The target is a bacterial dinitrogenase iron-molybdenum cofactor biosynthesis domain-containing protein.

Target sequence: MKIAITAETSQGLDSQVAQHFGHAPYFILVDIEDGAVTATRDIANPFAEAHQPGEIPEFIRQQNAEVMLSGGMGGRAIEFFTQAGIKTATGATGTVRESLEKYLGGTLVAAAPCAESVAHGHG

Starting antibody Fv, numbered sequentially along each chain: VH: DVQLQESGPGLVKPSQSLSLTCSVTGYSINKFQLLNWIRQFPGNKLEWMGYILQSGKVYYNPSLKNRVSITRDTSKNQFFLKLNSVTAEDTARYYCTRTYENDNYWGQGTLVTVSA VL: DIVMTQSQKFMSTSVGDRVSITCKASQNVGLGLAWYQQKPGQSPKLLIYSATNRATGVPDRFTGSGSGTDFTLTINNMKSEDLADYFCQQNTPNYATFGAGTKLELK

Nothing here has been assayed: all structures and effects on binding are model predictions.

## Variant 1: heavy-chain position 51

Heavy-chain tyrosine 51 to glutamate replaces a CDR-H2 residue that only grazes target Lys102 and Thr107. This variant is predicted to bind no differently from the starting design, which remains the template for further replacements.

Glu51 forms a salt bridge with target Lys102, but heavy-chain Tyr59 loses its hydrogen bond to that lysine. One polar contact probably just displaces another.

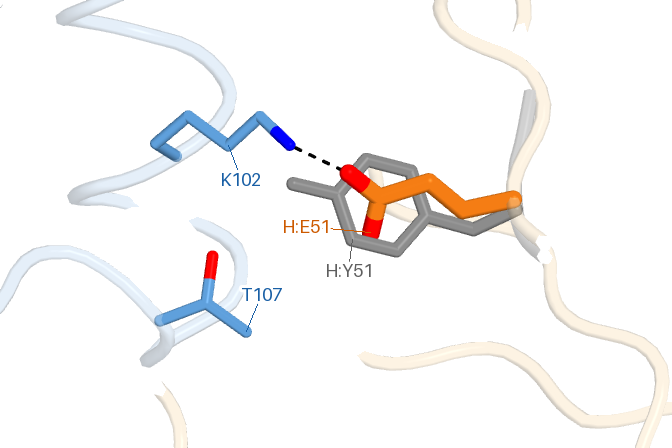
Heavy-chain tyrosine 51 to glutamate beside target Lys102 and Thr107, with the old side chain gray, the new one orange and the target blue. Here and below, any dashes link polar atoms that lie close in one sampled model; the description keeps to bonds found in a majority of the models.

## Variant 2: heavy-chain 31 and light-chain 32

Heavy-chain lysine 31 to histidine is paired with light-chain glycine 32 to isoleucine. The lysine, in CDR-H1, makes a salt bridge to target Asp34, hydrogen-bonds to its backbone and lies against Gly35. The glycine brushes target Val109. Predicted affinity decreases sharply, and the template stays.

No reliable bound structure emerges. Mostly uncharged histidine may forfeit the salt bridge, or isoleucine may crowd its site; their effects cannot be separated.

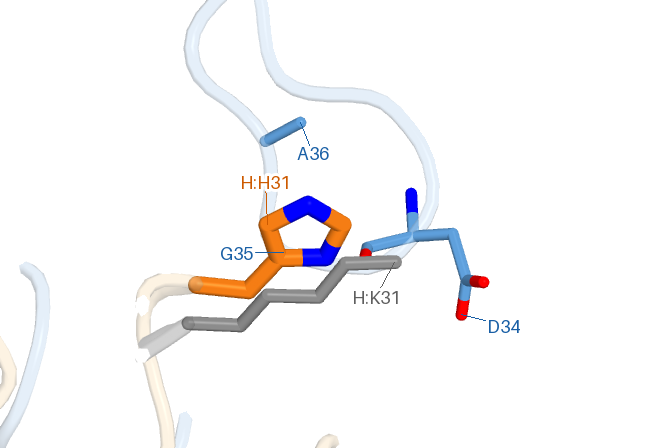
Heavy-chain lysine 31 to histidine near target Asp34, Gly35 and Ala36.

## Variant 3: heavy-chain positions 34 and 55

Here the heavy chain takes leucine 34 to aspartate and serine 55 to aspartate. The leucine rests on target Gly105 and Thr107, while the serine skims target Arg97 and Glu101. For modelled binding, the pair is highly detrimental and is dropped.

The complex cannot be placed with confidence. Either charge could be responsible: heavy-chain Asp34 would face an uncharged loop, and Asp55 could repel target Glu101.

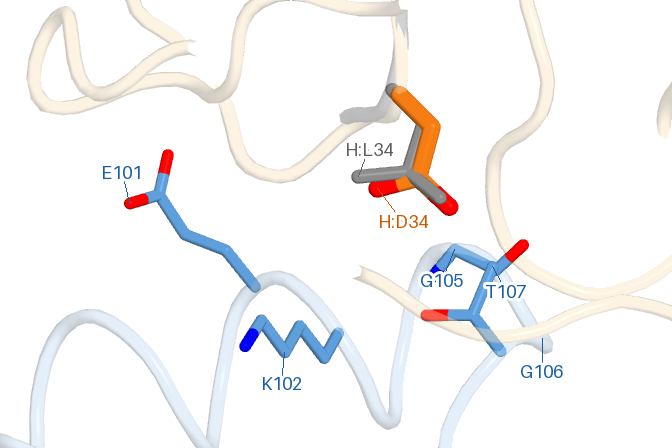
Heavy-chain leucine 34 to aspartate, overlaid on the template's pose near target Gly105 and Thr107.

## Variant 4: heavy-chain position 100

Heavy-chain tyrosine 100 to valine alters a CDR-H3 residue that hydrogen-bonds to the backbone of target Gly35 and packs against Gly35 and Leu104. With valine in place, predicted binding is far weaker than for the template, which is kept.

Again there is no dependable pose, but this time a single replacement is responsible. Valine probably lacks both the reach and the hydroxyl needed to link these two parts of the target.

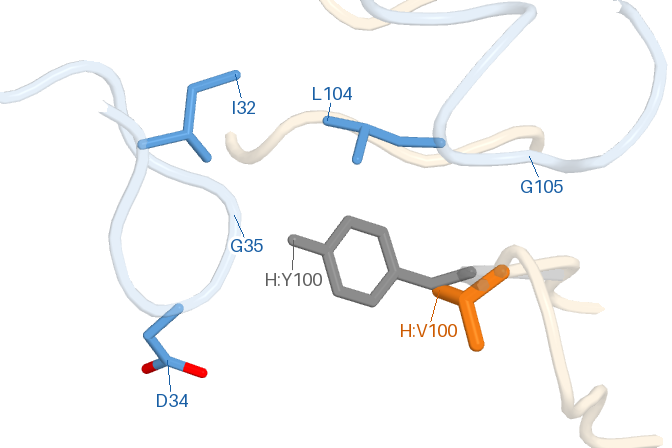
Heavy-chain tyrosine 100 to valine near target Gly35 and Leu104.

## Variant 5: heavy-chain positions 57 and 99

Heavy-chain lysine 57 to serine comes with threonine 99 to arginine in the same chain. The lysine forms a salt bridge with target Glu98, and the threonine touches target Gly105. This variant is a stronger predicted binder and becomes the template.

Ser57 hydrogen-bonds to target Glu98, so the salt bridge appears dispensable. Arg99 still meets target Gly105, and its long side chain may fit that loop better, though neither replacement can be credited alone.

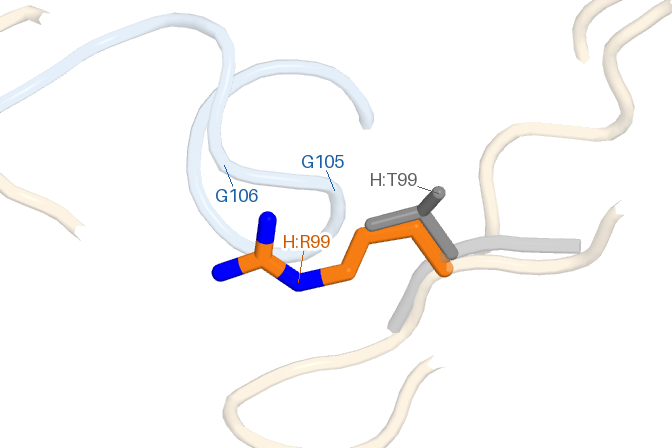
Heavy-chain threonine 99 to arginine beside target Gly105 and Gly106.

## Variant 6: heavy-chain position 54

Heavy-chain glutamine 54 to alanine shortens a CDR-H2 residue whose backbone hydrogen-bonds to target Glu101. Computed affinity increases over the template, and alanine is carried forward.

The backbone bond survives, heavy-chain Ser55 adds another to the same glutamate, and heavy-chain Phe32 regains contact with target Ile32. A small side chain probably lets the loop settle against the target helix.

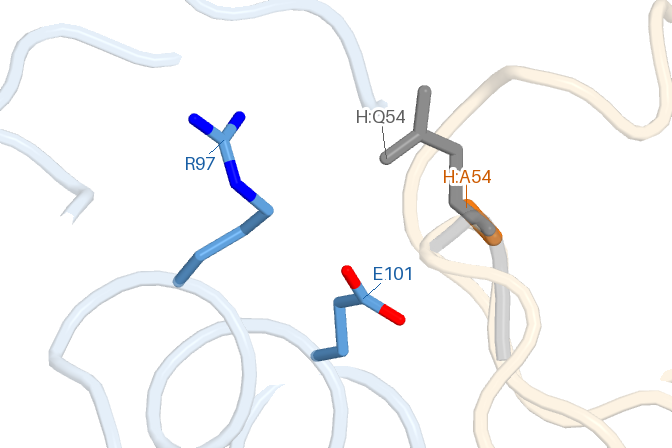
Heavy-chain glutamine 54 to alanine near target Arg97 and Glu101.

## Variant 7: heavy-chain position 54

Heavy-chain alanine 54 to leucine enlarges the same residue, still bonded through its backbone to target Glu101. The replacement is predicted to be detrimental to binding, so alanine stays.

The bond persists, while heavy-chain Tyr51 gains contact with target Thr107 and heavy-chain Tyr100 loses contact with target Asp34. Since alanine outperforms both glutamine and leucine, size seems to matter more than polarity here.

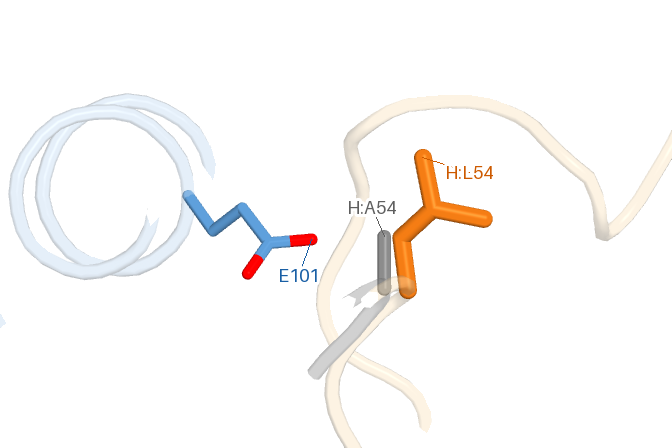
Heavy-chain alanine 54 to leucine beside target Glu101.

## Variant 8: heavy-chain positions 32 and 54

Heavy-chain phenylalanine 32 to tyrosine joins alanine 54 to leucine, at the position bonded to target Glu101. The CDR-H1 phenylalanine nestles among target Ile32, Gly35, Val37, Arg97, Leu100, Glu101 and Leu104, with a backbone hydrogen bond to Gly35. With both replacements, modelled binding is much weaker, and the template stands.

Both backbone bonds remain, but Tyr32 loses target Ile32 and Arg97. The drop exceeds that for leucine alone, suggesting that the added hydroxyl fits this largely nonpolar pocket poorly.

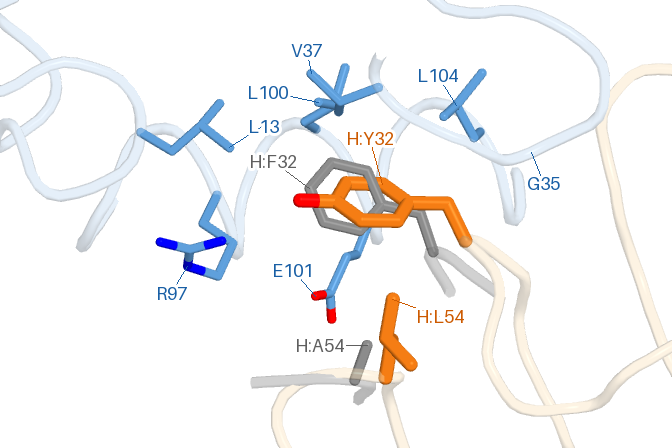
Heavy-chain phenylalanine 32 to tyrosine and alanine 54 to leucine, with target Gly35, Val37, Arg97, Glu101 and Leu104.

## Variant 9: heavy-chain positions 32 and 101

Heavy-chain phenylalanine 32 to tyrosine, in that same pocket, now accompanies heavy-chain glutamate 101 to leucine. This CDR-H3 glutamate lies against target Leu104, and their backbones share a hydrogen bond. The variant is predicted to bind much like the template and is not adopted.

Tyr32 again loses target Ile32 and Arg97, while heavy-chain Leu101 keeps the glutamate's contacts. Leucine may suit its nonpolar neighbour well enough to offset a cost from tyrosine, or both effects may be small.

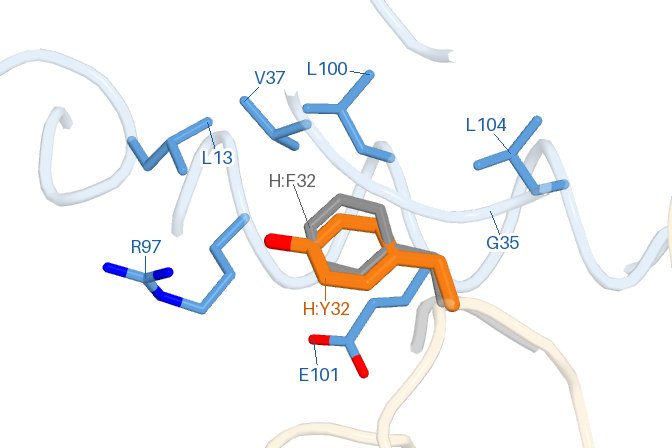
Heavy-chain phenylalanine 32 to tyrosine among target Val37, Arg97, Leu100 and Leu104.

## Variant 10: heavy-chain positions 32 and 99

Heavy-chain phenylalanine 32 to tyrosine is next combined with heavy-chain arginine 99 to valine, changing both the pocket residue and one that touches target Gly105. Expected affinity decreases steeply, and the template is retained.

Tyr32 behaves as before, and Val99 still touches target Gly105. Heavy-chain Leu53 and Tyr100 lose target Glu98 and Asp34, respectively. Together with variant 5, this hints that arginine suits position 99 better than short, branched residues, although it is never changed alone.

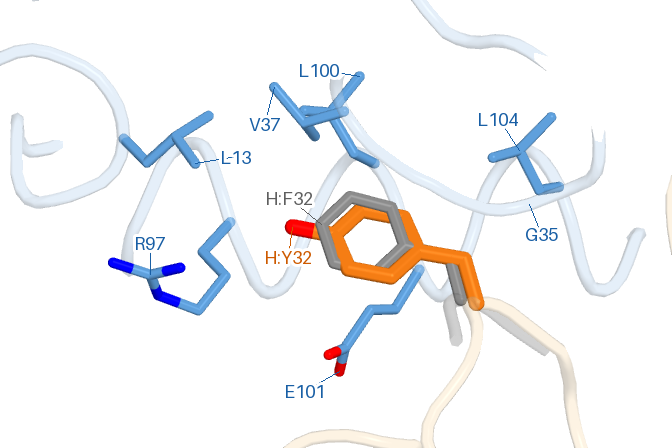
Heavy-chain phenylalanine 32 to tyrosine with target Gly35, Val37, Glu101 and Leu104.

## Variant 11: heavy-chain positions 34 and 101

The heavy chain receives leucine 34 to alanine and glutamate 101 to leucine. The old residues contact target Gly105 and Thr107, and target Leu104, respectively. For predicted binding, the pair is beneficial, and it enters the template.

Heavy-chain Leu101 keeps the backbone bond and now packs against target Met1, Tyr103 and Leu104. Ala34 touches only target Gly105, and heavy-chain Tyr51 picks up Thr107, while heavy-chain Ser57 loses its bond to target Glu98. Alanine may make room for leucine to reach its hydrophobic patch, but the credit belongs to the pair.

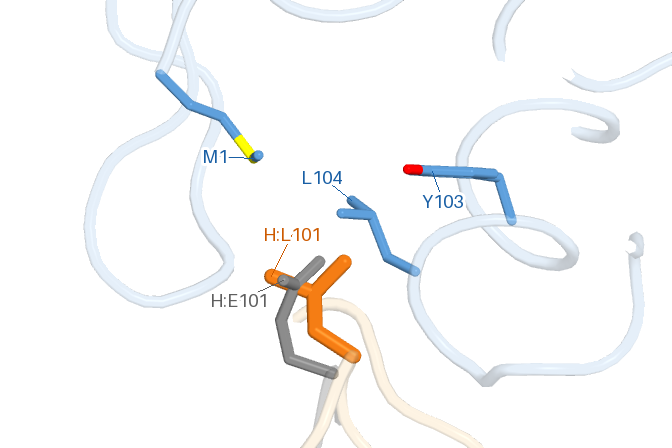
Heavy-chain glutamate 101 to leucine with target Met1, Tyr103 and Leu104.

## Variant 12: light-chain position 32

Light-chain glycine 32 to serine changes a CDR-L1 residue in faint contact with target Val109. With serine in place, computed binding is about the same as for the template, so glycine stays.

Serine also only grazes the valine, and its hydroxyl apparently finds no partner on the target.

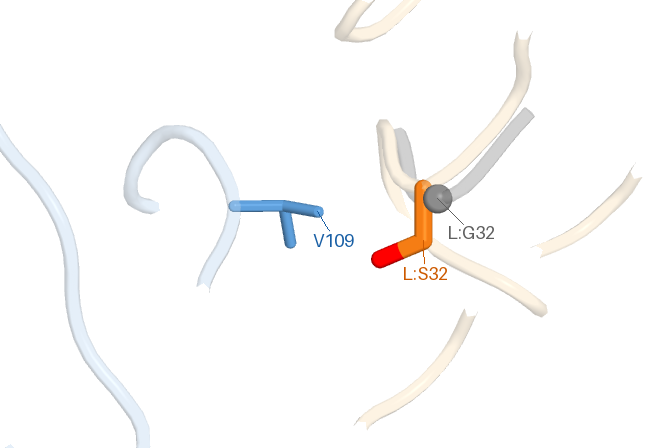
Light-chain glycine 32 to serine near target Val109.

## Variant 13: light-chain position 94

Light-chain asparagine 94 to methionine alters a CDR-L3 residue that now scarcely reaches target Lys102. This variant is indistinguishable from the template in predicted binding and is set aside.

Methionine makes no consistent target contact, so the position probably contributes little in this template.

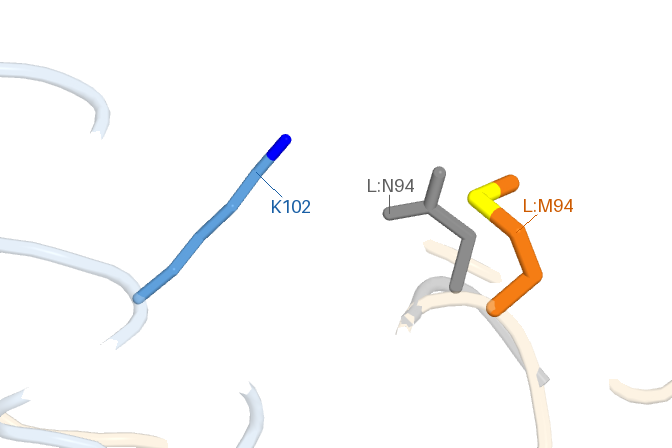
Light-chain asparagine 94 to methionine near target Lys102.

## Variant 14: heavy-chain 32 and light-chain 31

Heavy-chain phenylalanine 32 to valine is paired with light-chain leucine 31 to tryptophan. The phenylalanine contacts target Ile32, Gly35, Val37, Glu101 and Leu104; the leucine contacts target Ala110 and Ala112. Modelled affinity decreases greatly, and the template is unchanged.

Trp31 extends to target Pro113, but Val32 loses target Ile32 and Val37, and heavy-chain Leu101 loses target Tyr103. An underfilled pocket is a plausible cause, though tryptophan may share the blame.

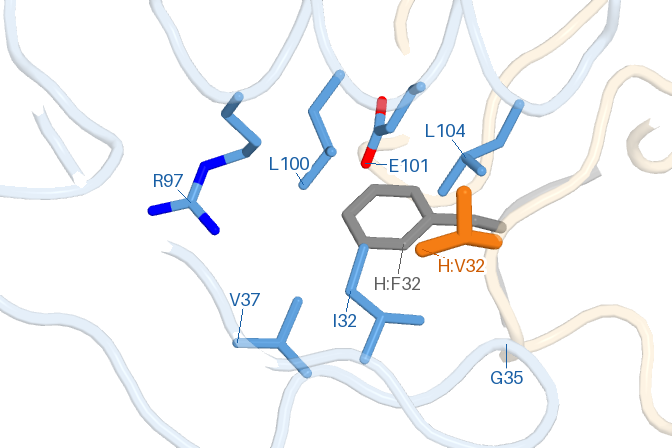
Heavy-chain phenylalanine 32 to valine among target Ile32, Gly35, Val37 and Leu104.

## What the target wants

The best design is variant 11, predicted to bind far better than the start, with a confidently modelled interface. It carries heavy-chain Ala34, Ala54, Ser57, Arg99 and Leu101.

Its sequence: VH: DVQLQESGPGLVKPSQSLSLTCSVTGYSINKFQALNWIRQFPGNKLEWMGYILASGSVYYNPSLKNRVSITRDTSKNQFFLKLNSVTAEDTARYYCTRRYLNDNYWGQGTLVTVSA VL: DIVMTQSQKFMSTSVGDRVSITCKASQNVGLGLAWYQQKPGQSPKLLIYSATNRATGVPDRFTGSGSGTDFTLTINNMKSEDLADYFCQQNTPNYATFGAGTKLELK

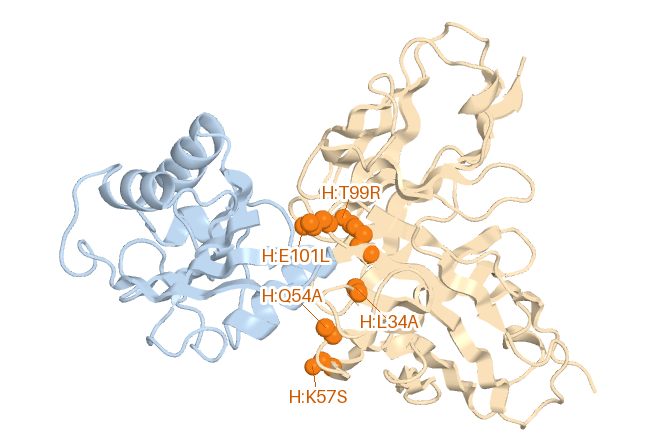
The final complex, with the target pale blue, the binder pale orange and the changed side chains as orange spheres.

The predictions favor a heavy-chain grip around target Gly35 and Leu104, with phenylalanine at heavy-chain 32 filling the pocket and tyrosine at 100 spanning the two residues. They also favor a small side chain at heavy-chain 54, whose backbone meets target Glu101. With less certainty, since the evidence comes from pairs, they support heavy-chain lysine 31 beside target Asp34, arginine 99 against the target's glycine loop, and leucine 101 on the hydrophobic patch together with alanine 34.

In the heavy chain, they argue against shrinking either aromatic residue, enlarging position 54, or placing aspartates at both 34 and 55. An extra salt bridge to target Lys102 and replacements at the light-chain fringe bring no predicted gain.